# A nanobody against an Actinomycetaceae tail assembly chaperone

The surface covered by the binder in this study of an Actinomycetaceae tail assembly chaperone consisted mostly of helices, together with an adjoining loop. The binder was a 125-residue nanobody, numbered here sequentially along its chain. All structures and outcomes reflect a structure prediction model's judgment, and none was measured in a laboratory.

Target sequence: MTTPNQNTTVLTLATIRKDAPKPAEERTFIFRIAQGKEITFGDALRWTGERALRAKPLIDALTGDGVELGVNQAMKYWLSEEDYAELAAADMSAIDRLTLFKQVVSWATAGLSVGE

Starting nanobody: DVQLVESGGGLVQPGGSLRLSCAASGRNLDFYSNGWFRQAPGKEREFVVAINWLDRTKDAVSLEGRFTISRDNAKNTVYLQINSLRPEDTAVYYCASARKISLYVPTEESDYAYWGQGTLVTVSS

Predicted complex (target, then binder):
Amino acid sequence: MTTPNQNTTVLTLATIRKDAPKPAEERTFIFRIAQGKEITFGDALRWTGERALRAKPLIDALTGDGVELGVNQAMKYWLSEEDYAELAAADMSAIDRLTLFKQVVSWATAGLSVGE
Amino acid sequence: DVQLVESGGGLVQPGGSLRLSCAASGRNLDFYSNGWFRQAPGKEREFVVAINWLDRTKDAVSLEGRFTISRDNAKNTVYLQINSLRPEDTAVYYCASARKISLYVPTEESDYAYWGQGTLVTVSS
């Protein structure tokens, strides 16, 4: 077993992750549209790989770095196709949908400063 | 029809403070970005500060944090708190409401569809 010599600095993904929140498992946000009908929002700021790349416009919008993103398009990036279809078909007003989205964004960005 | 009415302008001394109000009808401001712009004599209208529907805010860096936006959703009203007033803050101040709902805080004049008629703030000794 060897250790790095004194002239070498090694940085690992595990070291970077020591400063990030340590979830026991991926947290989710569940919205129950009706009895027996639920949709699930994943913790998009922690997605990695191809999942994060496909959702980059959403992730950029949540972190304040990206281009303008509408609520409907954000929901498409955030939800599975099945859950998005379920939400689209729900008996919900535009105000209900905006209110839900505000709650989900607040949950996803918990710990980030409001008004950055 | 959306209407925005500013109030609270007037004559103030340098170093003073002033709070402007923007009362809205025809639109629920809770679900839109709302901003303040100003136009000094002989100058182009410039961005001051805005708040989006997620309560994220952005201010013009050159104003050094002296301008703070807030809102009271029960009164459908947006406020501009101006502190440490300087003569160069003399301007007509305009309230504006965004063209569409966005996750970002819009800072460009073209992002805003509805405008008030403005309220004059004059800073003089």

On the target, the helical surface included A61, L62, V71, A74, I95, L98, F101, K102 and V105, and the loop ran from G66 to G70. The starting nanobody could not be placed on the target with confidence. Each mutant was built on the best design so far and compared with it.

## 1. F31->H/K100->E/I101->D

Binder F31 in CDR1, and K100 and I101 in CDR3, had no established contacts. Predicted affinity fell, and the substitutions were dropped. The mutant traded hydrophobic groups for polar ones and added negative charge, but its position remained too uncertain to explain the loss.

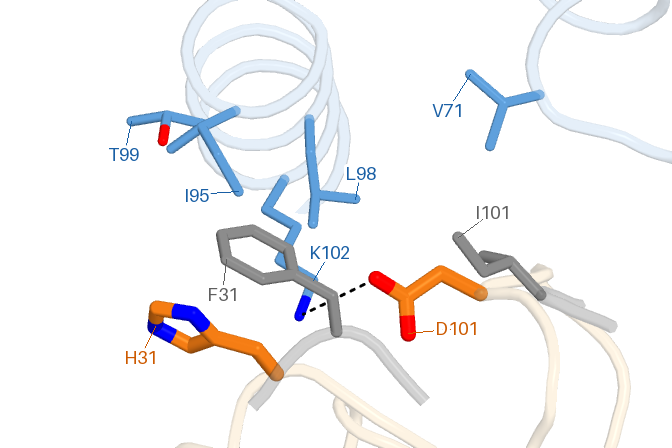
F31->H and I101->D near target V71, I95, L98 and K102, with old side chains gray, new ones orange and target residues blue, as in all close-ups. Throughout, dashed lines are the polar contacts of just the one model drawn; the text follows the consensus of the predictions, so the two can differ.

## 2. F31->Q/I101->Y/L103->M

Binder F31, I101 and the CDR3 residue L103 likewise had no known partners. This mutant scored below the starting design. It too lacked a reliable binding mode, leaving the cause unknown.

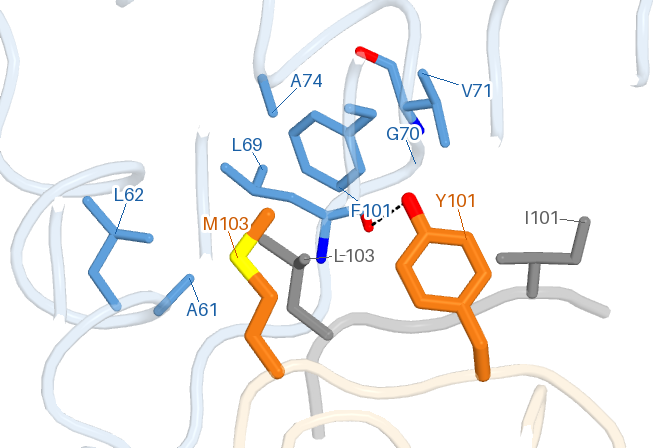
L103->M and I101->Y near target A61, L62, L69, V71 and F101.

## 3. L54->I/S102->Y/L103->I

The contacts of binder L54 in CDR2, and of S102 and L103 in CDR3, were undefined. Predicted affinity was lower, so the starting design stayed. Leucine isomers and an added aromatic ring left the placement unresolved.

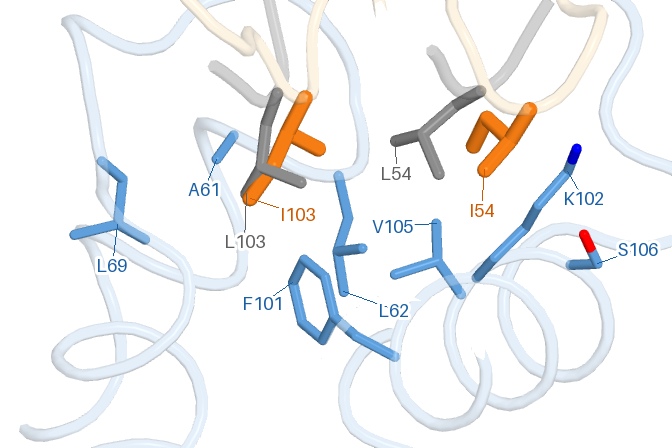
L103->I and L54->I near target A61, L62, F101, K102 and V105.

## 4. T57->R/R99->Y/L103->F

Binder T57 in CDR2, and R99 and L103 in CDR3, had no assignable contacts. Predicted affinity rose sharply, and this mutant became the best design so far.

The nanobody now had a defined position. Its F103 lay against target A61, L62, L69, A74, F101 and V105, whereas its R57 and Y99 made no persistent contact. A broad nonpolar ring suits such a hydrophobic patch, making F103 the likeliest cause, although the substitutions were not separated.

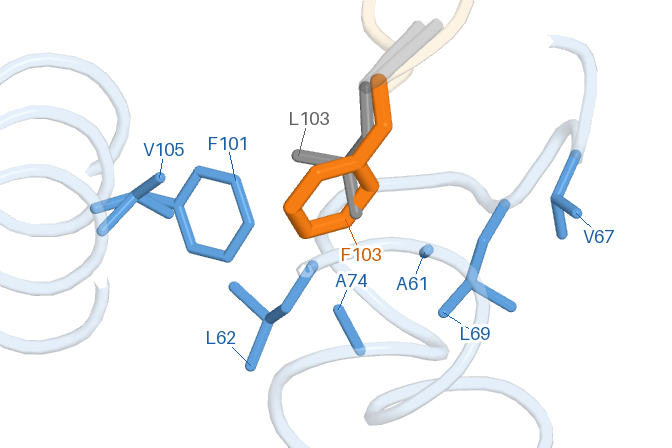
L103->F among target A61, L62, L69, A74, F101 and V105.

## 5. F31->L/V105->S

Binder F31 rested on target I95 and L98, while binder V105 in CDR3 had no lasting partner. The pair was predicted to be harmful and was discarded.

Binder L31 reached only target I95, and binder F103 lost target L62 and V105. Hydrogen bonds appeared from the binder's D30 backbone to target K102, and from its Y104 to the target backbone at G66 and V67. These apparently did not repay the lost packing.

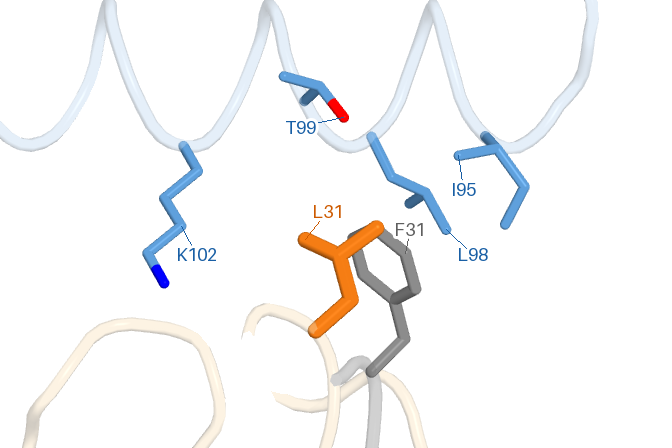
F31->L beside target I95, L98, T99 and K102.

## 6. W53->F/F103->R/Y104->F

Binder W53 in CDR2 contacted target V71, L98, F101 and K102, with a backbone hydrogen bond to K102. Binder F103 occupied the hydrophobic patch, and Y104 had no consistent partner. The mutant came out far behind in the prediction.

It could no longer be placed reliably. Burying arginine's charge among nonpolar groups was probably costly, and shrinking the tryptophan may have added to the loss.

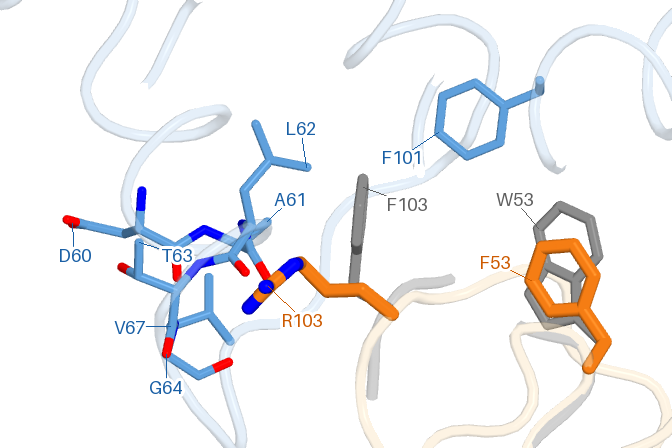
F103->R and W53->F overlaid on the earlier pose, near target A61, L62, V67 and F101.

## 7. S102->Y/F103->Y

Binder S102 grazed target E68 and L69, next to binder F103 in its patch. Predicted affinity fell steeply, and the binding mode became uncertain. A buried hydroxyl at binder position 103 may have lacked a partner, or a bulky ring at 102 may have crowded the target loop.

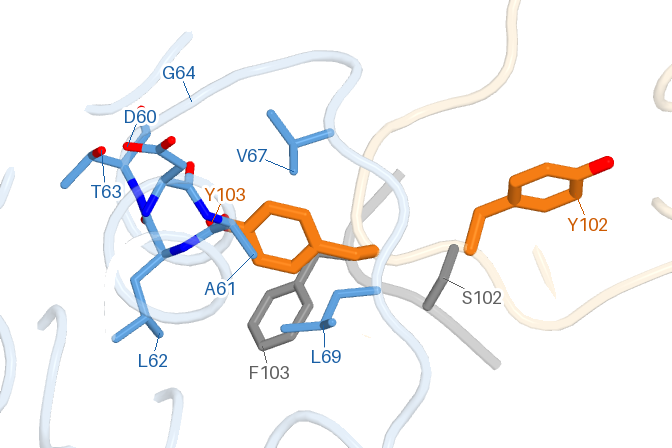
F103->Y and S102->Y overlaid on the earlier pose, near target A61, L62, V67 and L69.

## 8. F31->W

This lone substitution enlarged the binder ring lying on target I95 and L98. The mutant scored below the best design so far.

Binder W31 kept those partners and added target T99, but binder F103 lost target A74. The larger ring may have shifted the nanobody slightly, so that wider contact in one place cost packing in another.

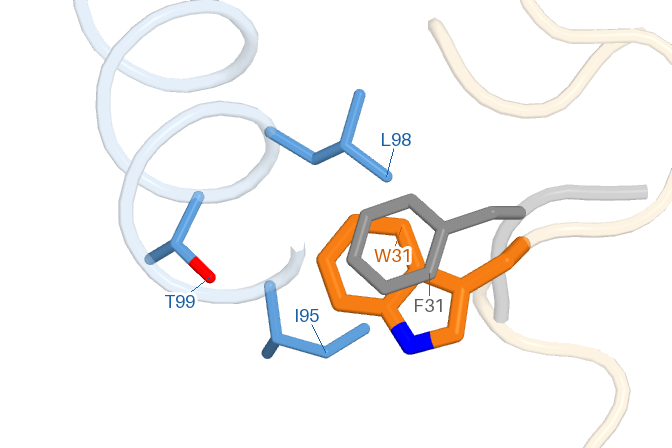
F31->W beside target I95, L98 and T99.

## 9. D59->S/F103->E

Binder D59 in CDR2 had no stable contact, while F103 filled the patch around target L62 and F101. Predicted affinity was much lower, and no dependable placement remained. Glutamate was the likelier culprit, since a carboxylate gives up favorable hydration on entering a nonpolar site.

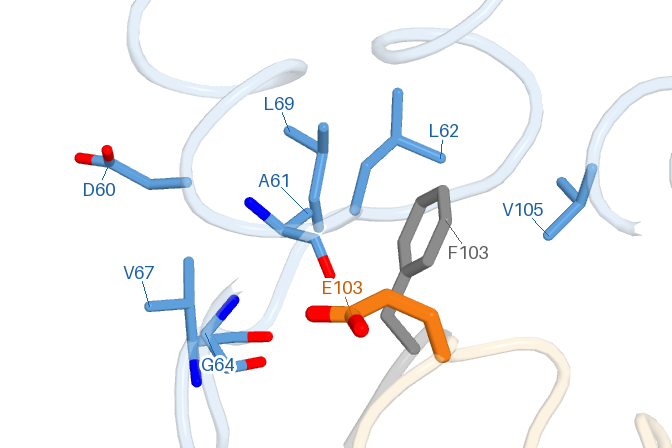
F103->E overlaid on the earlier pose, near target D60, A61, L62, L69 and V105.

## 10. R57->G/D59->S/K100->Q

Binder R57 and D59 made no regular contact, but K100 formed a salt bridge with target E68. The combination was predicted to be harmless, though with no clear gain it was not kept.

None of the new residues engaged the target steadily, and the salt bridge vanished. Binder R56 gained a hydrogen bond to the backbone of target G64. Either this compensated, or the salt bridge had contributed little.

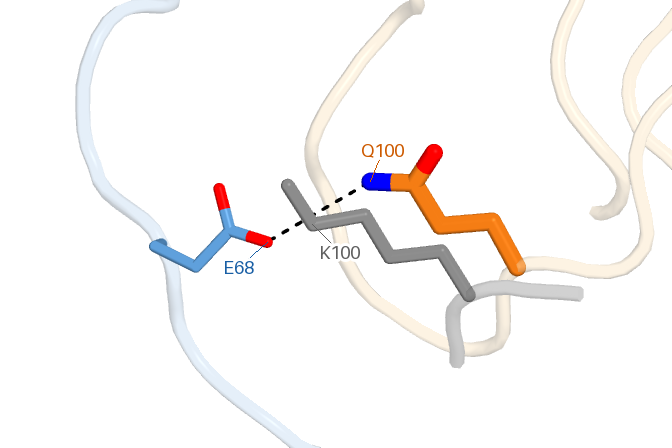
K100->Q beside target E68.

## 11. K100->R/F103->L

Binder K100 paired with target E68, and F103 spanned the hydrophobic patch. The mutant came out behind in the prediction.

Binder R100 preserved the salt bridge, and Y104 gained contact with target E68. Binder L103 kept target A61, L69 and F101 and formed a backbone hydrogen bond with L69, but lost L62, A74 and V105. Leucine seemed suitably nonpolar but too small.

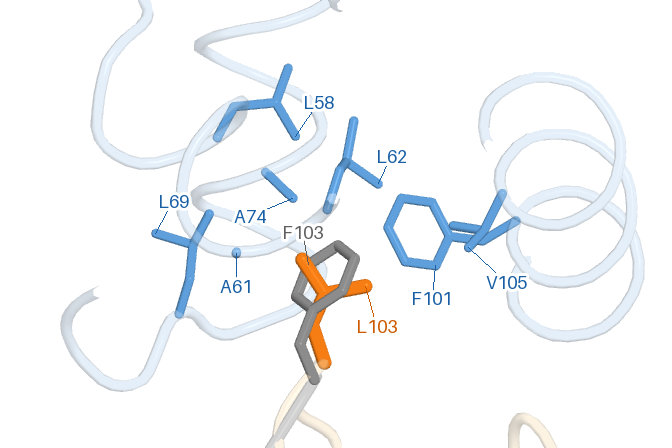
F103->L among target A61, L62, L69, A74, F101 and V105.

## 12. L54->F/S102->G

Binder L54 sat against target F101, K102 and V105, and binder S102 brushed target E68 and L69. These substitutions were predicted to be very harmful.

Both new residues kept the same partners, so the contacts did not explain the loss. The ring may have fitted poorly, or glycine may have loosened CDR3.

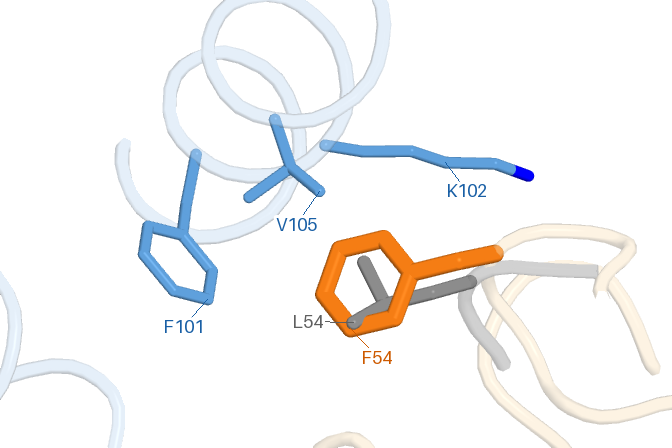
L54->F beside target F101, K102 and V105.

## 13. R56->F

Binder R56 in CDR2 hydrogen-bonded to the backbone of target A61 and L62 and leaned on L62. Predicted affinity was higher, and the mutant became the best design so far.

Binder F56 gave up those hydrogen bonds but covered target L62, V105 and T109, while binder Y104 gained contact with target E68. Extending nonpolar cover beside binder F103 was apparently worth more than polar bonds that compete with water.

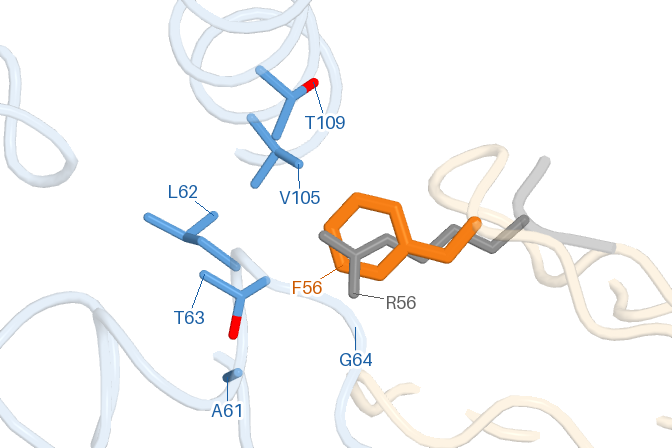
R56->F near target A61, L62, V105 and T109.

## 14. L54->F/Y104->V

Binder L54 touched target F101, K102 and V105, and binder Y104 now lay on target G66 and E68. The mutant scored far below the best design so far.

The new residues retained these partners, but binder W53 lost target V71 and F101, and the salt bridge to target E68 broke. Both mutants carrying F54 had fared badly, suggesting that the ring was too bulky, though it was never tested alone.

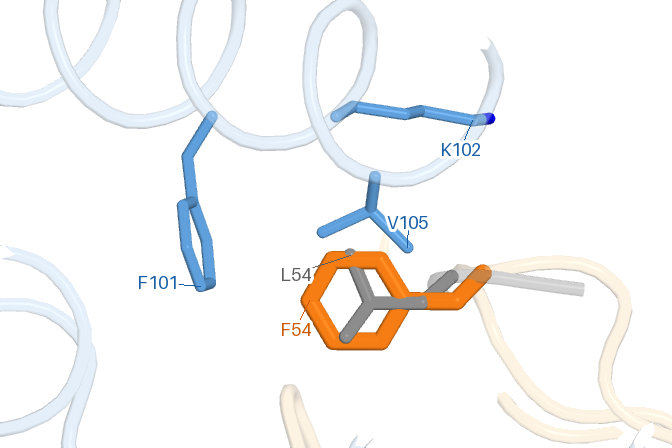
L54->F against target F101, K102 and V105.

## 15. F56->Q/F103->Y/Y104->R

Binder F56 and F103 shared the patch around target L62 and V105, with F103 also bonded backbone to backbone with target L69. Binder Y104 lay on target G66 and E68. Predicted affinity fell heavily.

The nanobody adopted a different pose. Its Q56 met target V114, its Y103 lay on target T63, T109, L112 and S113 with a backbone hydrogen bond to L62, and its R104 contacted target T63 and hydrogen-bonded to that residue's backbone. Making both phenylalanine positions more polar probably undermined the original packing.

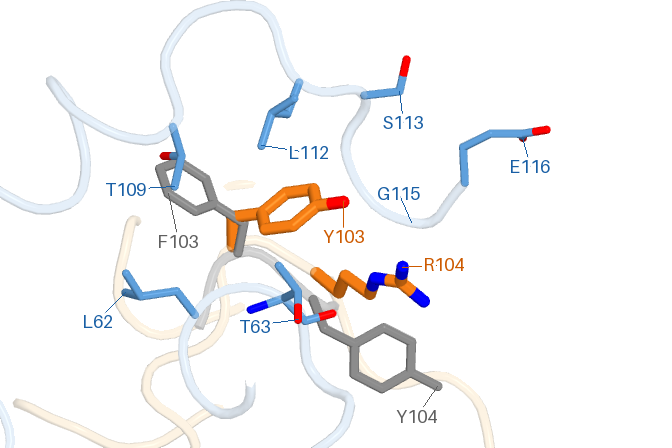
F103->Y and Y104->R near target L62, T63, T109, L112 and S113, with the old binder overlaid on the new pose.

## 16. Y99->W/K100->R

Binder Y99 only skimmed target L98, and binder K100 paired with target E68. The combination was predicted to be helpful and was kept.

Binder W99 settled against target L98, and R100 maintained the salt bridge. The larger ring plausibly improved packing, although arginine may also have contributed.

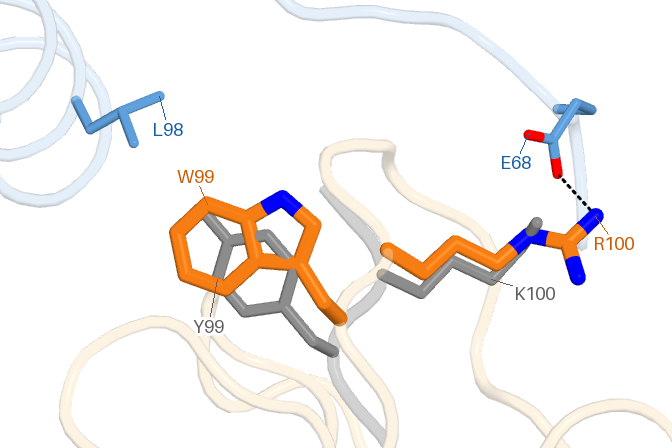
K100->R and Y99->W beside target E68 and L98.

## What the target wants from a binder

Mutant 16 was the best overall, with a confidently modelled interface and a predicted affinity far above that of the start. Its net substitutions were R56->F/T57->R/R99->W/K100->R/L103->F.

Final nanobody: DVQLVESGGGLVQPGGSLRLSCAASGRNLDFYSNGWFRQAPGKEREFVVAINWLDFRKDAVSLEGRFTISRDNAKNTVYLQINSLRPEDTAVYYCASAWRISFYVPTEESDYAYWGQGTLVTVSS

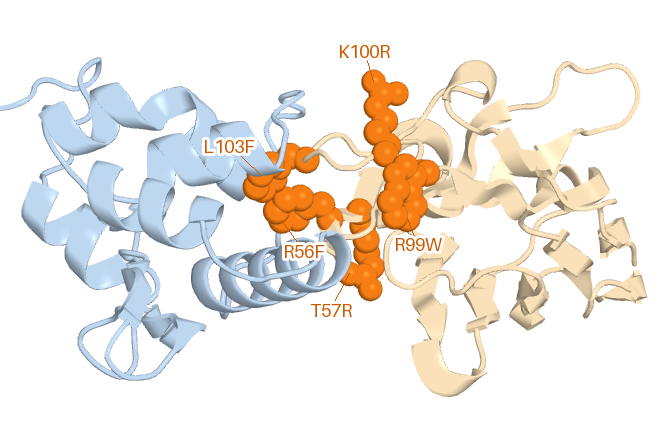
The whole final complex, with the target pale blue, the binder pale orange and side chains that differ from the start as orange spheres.

The predictions favored hydrophobic side chains of well-matched size. Phenylalanine at binder position 103 appeared central, covering target A61, L62, L69, F101 and V105. Another at binder position 56 extended the cover over target L62 and V105, and was the only gain isolated to one substitution. Binder W53 and L54 packed around target F101, while binder F31, W99 and I101 gathered on target L98.

Polar contacts bordered this core. Binder R100 paired with target E68, and binder S102 hydrogen-bonded to it, although the salt bridge did not appear essential. The binder backbone at D30 and W53 bonded to target K102, which also lay near the like charge of binder framework residue R71, an untested position.

The predictions argued against charged, hydroxyl-bearing or smaller side chains at binder position 103, against leucine or tryptophan at 31, and against phenylalanine at 54. Except for tryptophan at 31, these cautions were inferred from mutants with several substitutions.